Target: large ribosomal subunit protein uL11 from Dehalococcoides mccartyi.

Target sequence: MAKKVKAIVKLQIPAGKANPAPPIGPALGQHGINIMGFCKEYNDRTASMAGTIVPAEITIYDDRSFTFITKTPPAADLLKKAAGVEAGSGTPSKSVVAVISKGQLREIASVKMKDLNAVNIEGAERIIEGTARSMGIKVE

Starting minibinder sequence: GMSLEEFYDWFIELVKKGFTKEEIKEMLRKKIEREPEYAELLRKILRMVENHFDEIKEWYKEQQ

All structures and binding outcomes here are computed predictions, not measurements.

The first design, p.Tyr8Gln/p.Glu62Trp, changes both ends of the binder. Tyr8, in helix 1, hydrogen-bonds to the backbone of target Pro20 and lies against Ala21, Pro22, Gly25 and Pro26. Binder Glu62, in helix 3, forms a salt bridge with target Lys40. Predicted effect on affinity: detrimental. No reliable pose emerges and neither swap can be singled out, so the starting design remains the running best.

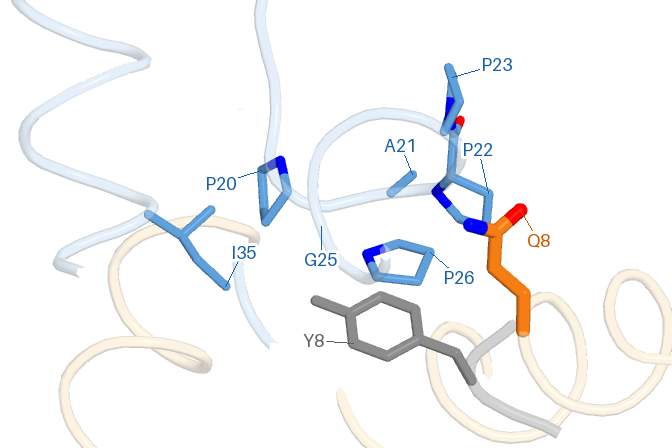
p.Tyr8Gln on the earlier pose near target Pro20, Pro22 and Pro26, with the old side chain gray, the new one orange and target residues blue. Dashes in these pictures mark polar contacts in a single prediction; the description keeps to bonds found in a majority of the models.

The swap p.Asn51Trp replaces a helix 3 residue that has no lasting contact with the target. It is predicted to be favorable for binding and is carried forward. Trp51 rests on target Gly32, where the absence of a side chain probably lets the flat ring cover the loop backbone.

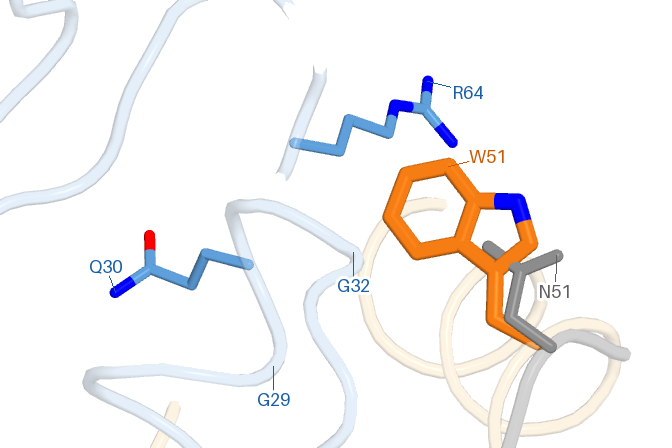
p.Asn51Trp beside target Gly29, Gln30, Gly32 and Arg64.

Next, p.Tyr8Trp enlarges the ring that bonds to target Pro20 and reaches Gly25 and Pro26. Flag from the prediction: possible affinity loss. Trp8 touches target Pro20, Ala21 and Pro22 without the hydrogen bond, while binder Met48 shifts from target Gly29 and Gln30 to Gly25 and Pro26. The bulkier ring seems to displace the binder.

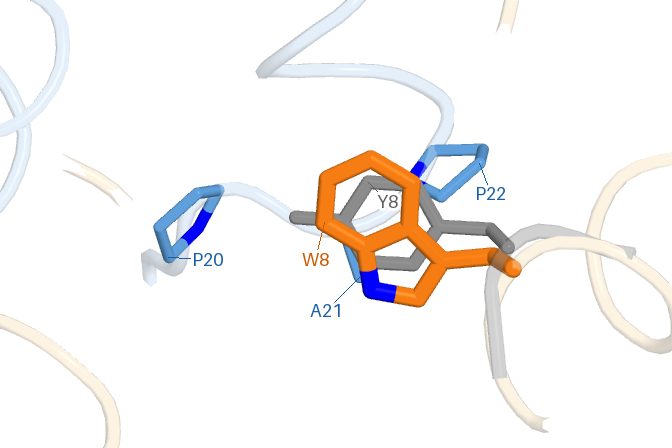
p.Tyr8Trp by target Pro20, Ala21 and Pro22, with the old binder laid onto the new pose.

In helix 3, p.His52Phe replaces a histidine that bonds to the backbone of target Gly29 and touches Gly32 and Ile35. After the swap, the binder is predicted to hold the target more loosely than the running best does. Phe52 keeps those neighbors and adds target Ile33, but cannot hydrogen-bond. Binder Glu55 also loses its backbone bonds to target Ile35 and Met36, so the added packing probably fails to repay the polar losses.

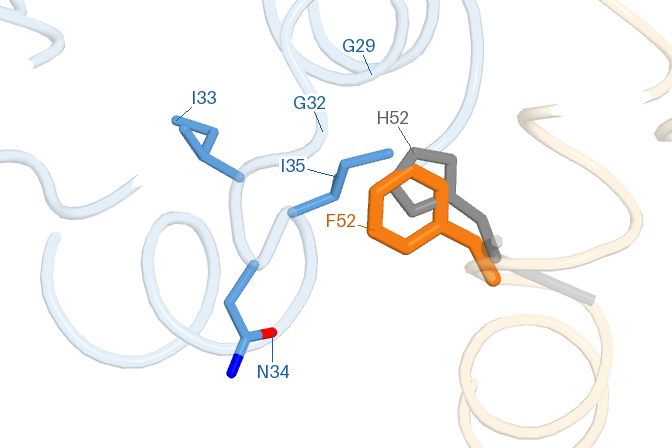
p.His52Phe among target Gly29, Gly32, Ile33 and Ile35.

The design p.Leu4Asn/p.Trp51Phe/p.His52Tyr alters a helix 1 leucine that grazes target Pro26 and Gln30, the ring on target Gly32, and the histidine bonded to target Gly29. Following these swaps, the modelled complex shows severely impaired binding. The binder cannot be placed with confidence, so contacts do not reveal which swap is responsible.

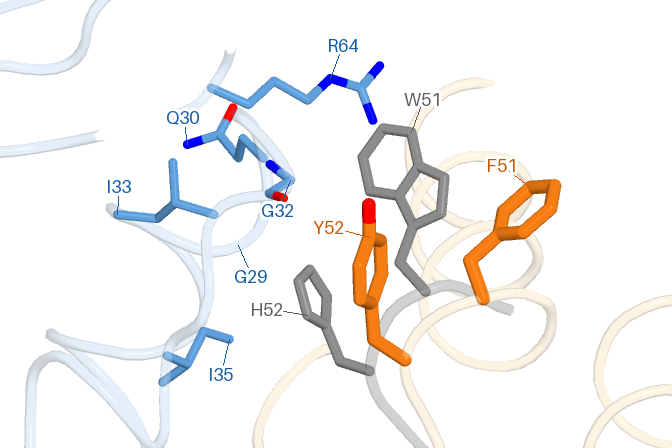
p.Trp51Phe/p.His52Tyr on the earlier pose near target Gly29, Gly32, Ile35 and Arg64.

Late in helix 3, binder Trp59 spans target Asn19, Pro20, Met36, Cys39 and Lys40. It is p.Trp59Tyr that is evaluated here, and the result is a tighter predicted binder, which becomes the running best. Tyr59 keeps only target Asn19, Pro20 and Met36. Binder Glu58 leaves target Met36, and binder Glu62 loses its salt bridge. The smaller ring may fit more easily, but the contacts alone do not explain the gain.

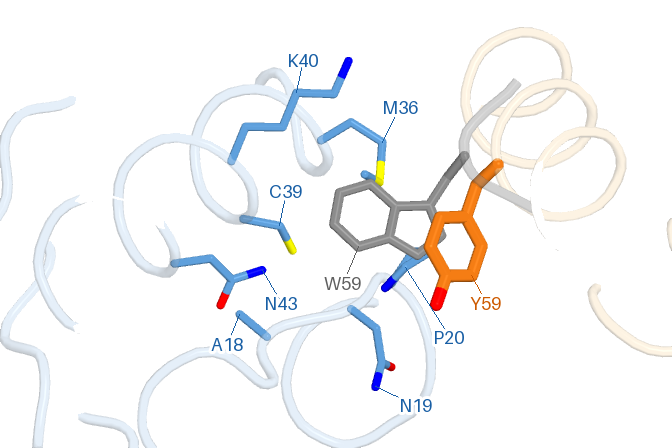
p.Trp59Tyr with target Asn19, Pro20, Met36, Cys39 and Lys40.

One position earlier, p.Glu58Gln removes the charge from a residue that now has no regular partner on the target. Effect on affinity: none expected. Gln58 finds no partner either, which likely explains the result, and Glu58 stays.

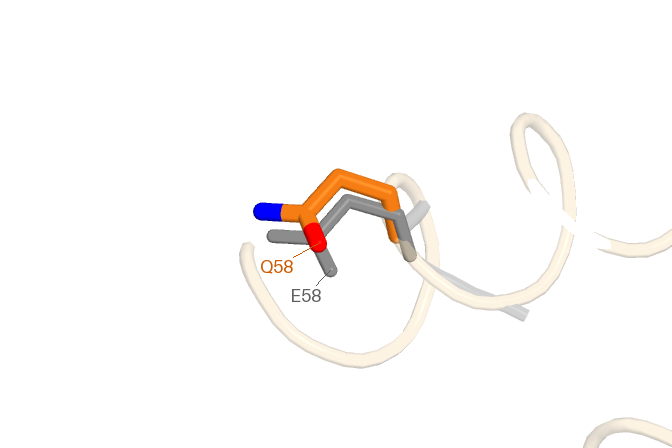
p.Glu58Gln, with no target residue near enough to draw.

The pair p.Trp51Leu/p.His52Asn shrinks the tryptophan, now against target Gly32 and Arg64, and the histidine bonded to target Gly29. It is predicted to be neutral for binding and is not kept. Leu51 still covers target Gly32, binder Asn52 bonds to the backbone of target Ile35, and binder Glu55 trades its backbone bonds for a bond to target Asn34. One polar network appears to substitute for another.

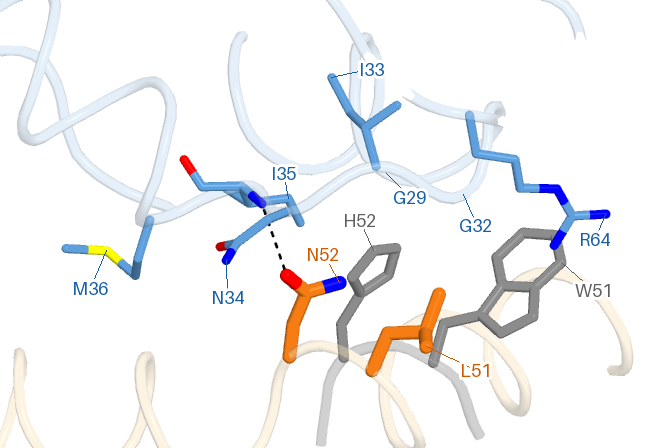
p.Trp51Leu/p.His52Asn near target Gly32, Asn34, Ile35 and Arg64.

With p.Tyr8Thr, a short branched side chain replaces the ring that bonds to target Pro20 and covers Pro22, Gly25 and Pro26. Flag from the prediction: possible large affinity loss. There is no dependable pose, but threonine is probably too short to reach the backbone or cover the prolines.

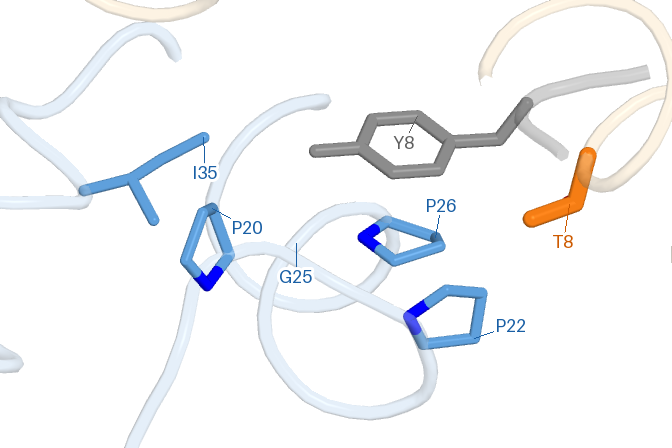
p.Tyr8Thr on the earlier pose near target Pro20, Pro22, Gly25 and Pro26.

On its own, p.His52Asn removes the ring that meets target Gly29, Gly32 and Ile35. After this swap, the binder is expected to hold on about as tightly as the running best, which keeps His52. Asn52 bonds to the backbone of target Ile33 and Ile35, and binder Glu55 again switches to target Asn34. Set beside phenylalanine, this suggests that compact hydrogen-bonding residues suit the position.

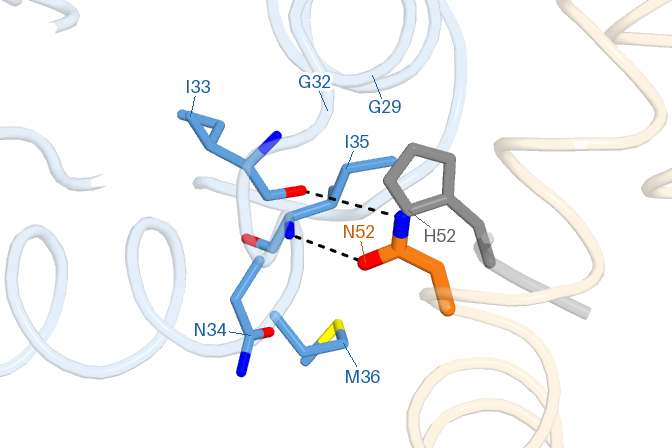
p.His52Asn beside target Gly29, Ile33, Asn34 and Ile35.

In p.Glu5Thr/p.Met48Val/p.Tyr60Phe, the outgoing glutamate lies on target Pro26, the helix 3 methionine on target Gly29 and Gln30, and the tyrosine only brushes target Ala21. Following the swaps, the complex shows greatly impaired predicted binding, with no trustworthy pose. Valine may lack methionine's reach to the target helix, though that swap is not tested alone.

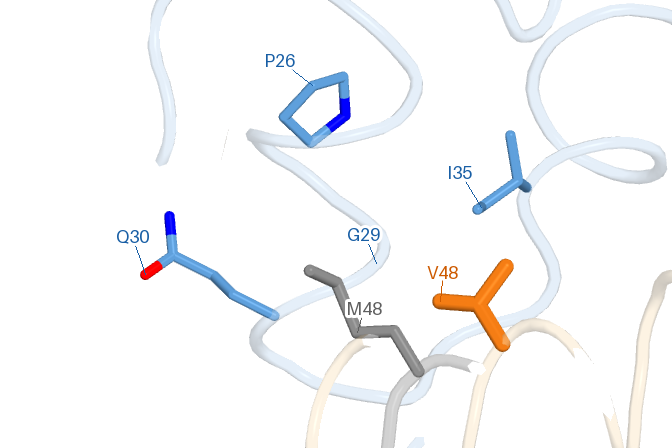
p.Met48Val with target Pro26, Gly29, Gln30 and Ile35.

The design p.Gly1Ser/p.Asp9Gln/p.Ile12Leu changes the binder's N-terminus and helix 1. Of the old residues, only Asp9 steadily meets the target, at Pro22. The resulting binder is predicted to be tighter than the running best, and all three swaps are kept. Ser1 stays free, Gln9 just grazes target Pro22, and Leu12 settles against target Ala21. That nonpolar contact is a plausible cause, but is not isolated.

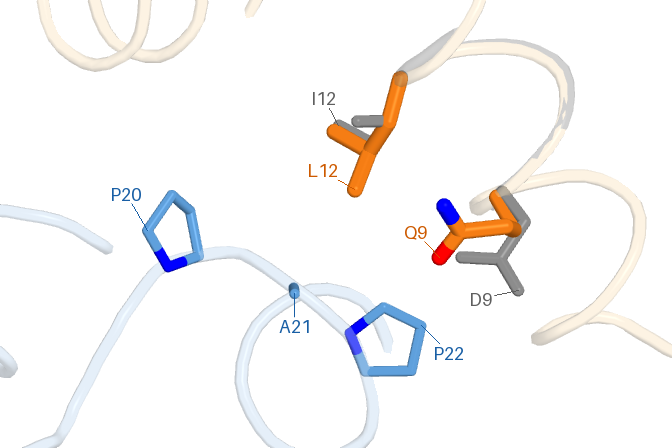
p.Asp9Gln/p.Ile12Leu near target Pro20, Ala21 and Pro22.

In helix 3, p.Lys44Gly strips away a side chain that lightly touches target Gln30. Computed effect on affinity: detrimental. Gly44 has no lasting target contact, and its flexibility may also destabilize the helix that carries much of the interface.

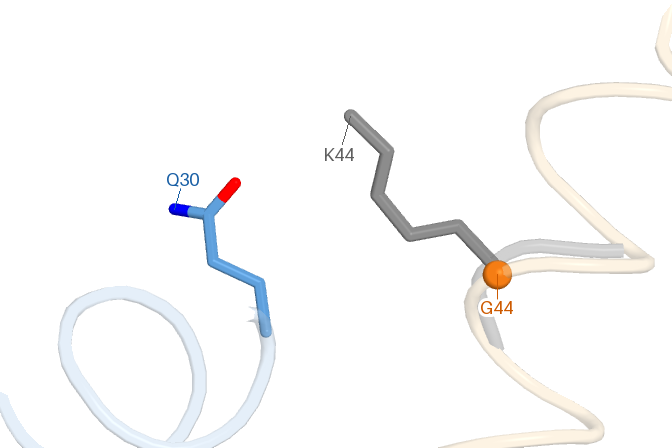
p.Lys44Gly opposite target Gln30.

In helix 1, p.Glu5Val/p.Glu6Asp replaces one glutamate resting on target Pro26 and another with no steady partner. The pair is favorable for predicted binding and joins the running best. Val5 meets both target Pro22 and Pro26, binder Asp6 stays unengaged, and binder Trp51 loses target Arg64. Valine probably suits the nonpolar proline rings, although the two swaps are not separated.

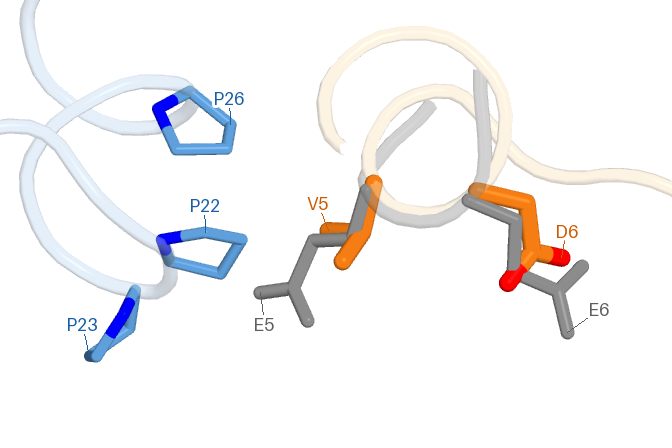
p.Glu5Val/p.Glu6Asp by target Pro22, Pro23 and Pro26.

The swap p.Glu55Ile replaces the helix 3 glutamate that leans on target Ile35 and bonds to the backbone of Ile35 and Met36. Flag from the prediction: possible large affinity loss. Ile55 merely touches target Met36, likely leaving the backbone amides without the acceptor that the carboxylate supplies.

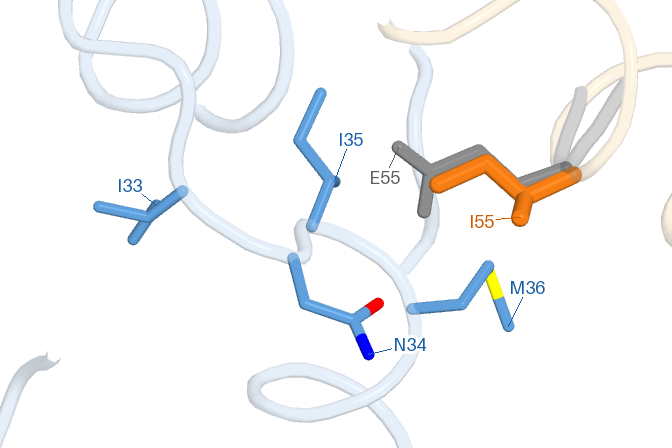
p.Glu55Ile beside target Asn34, Ile35 and Met36.

A smaller nonpolar residue replaces the same backbone-bonding glutamate in p.Glu55Val. After this swap, the modelled binder holds the target more loosely than the running best does. Val55 also touches target Met36 without hydrogen bonds, supporting the same inference. The contacts do not show why it costs less than isoleucine.

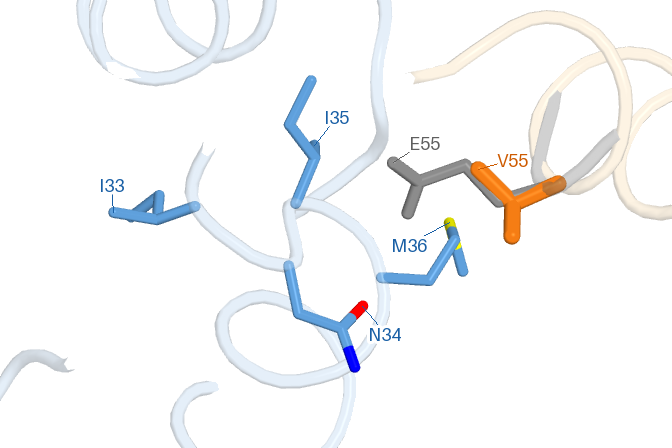
p.Glu55Val beside target Asn34, Ile35 and Met36.

The design p.Gln9Ser/p.Lys44Arg/p.Tyr60Arg changes residues that skim target Pro22, Gln30 and Ala21, respectively. Following these swaps, the complex shows impaired predicted binding. Ser9 still skims target Pro22, Arg44 hydrogen-bonds to target Gln30, and Arg60 has no stable contact. The contacts give no clear cause for the loss.

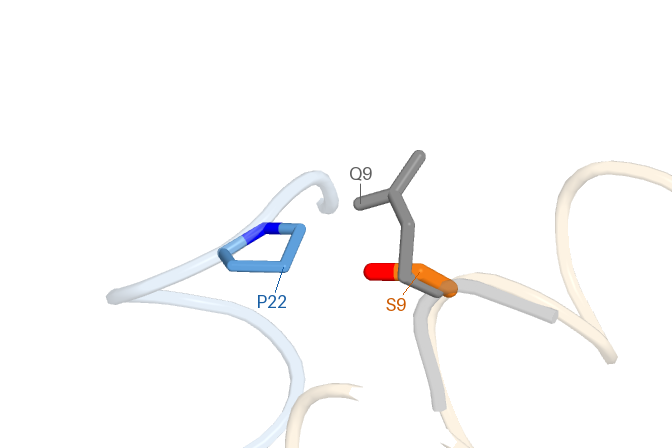
p.Gln9Ser next to target Pro22.

The overall best design carries p.Gly1Ser/p.Glu5Val/p.Glu6Asp/p.Asp9Gln/p.Ile12Leu/p.Asn51Trp/p.Trp59Tyr. It is predicted to bind far better than the start, with a confidently modelled interface.

Final sequence: SMSLVDFYQWFLELVKKGFTKEEIKEMLRKKIEREPEYAELLRKILRMVEWHFDEIKEYYKEQQ

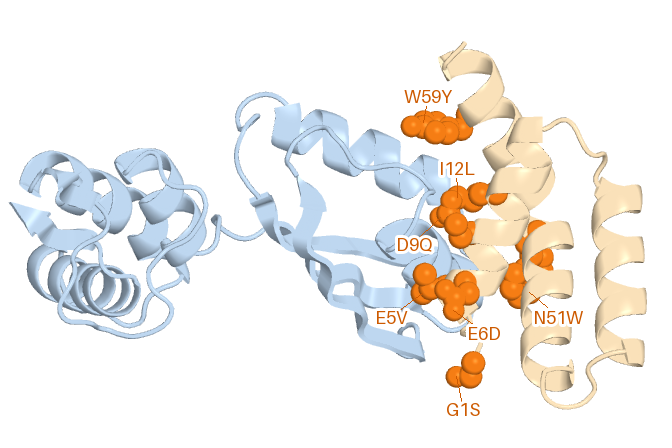
The final complex, with the target pale blue, the binder pale orange and side chains that differ from the start as orange spheres.

On binder helix 1, the predictions favor Tyr8, which bonds to the backbone of target Pro20 while covering Pro22, Gly25 and Pro26. Nonpolar residues surround it: Leu4 on target Gln30, Val5 on target Pro22 and Pro26, and Leu12 on target Ala21. Support for Val5 and Leu12 comes only from combined swaps.

On binder helix 3, they favor hydrogen bonds to the target backbone, from histidine or asparagine at 52 and glutamate at 55. Packing comes from Trp51 over target Gly32, Tyr59 against target Asn19, Pro20 and Met36, and the retained Met48 on target Gly29 and Gln30. The salt bridge to target Lys40 appears dispensable.

The predictions disfavor tryptophan or short side chains at binder position 8, glycine at 44, phenylalanine at 52 and branched nonpolar residues at 55. Above all, they argue against trading a hydrogen bond to the target backbone for nonpolar contact.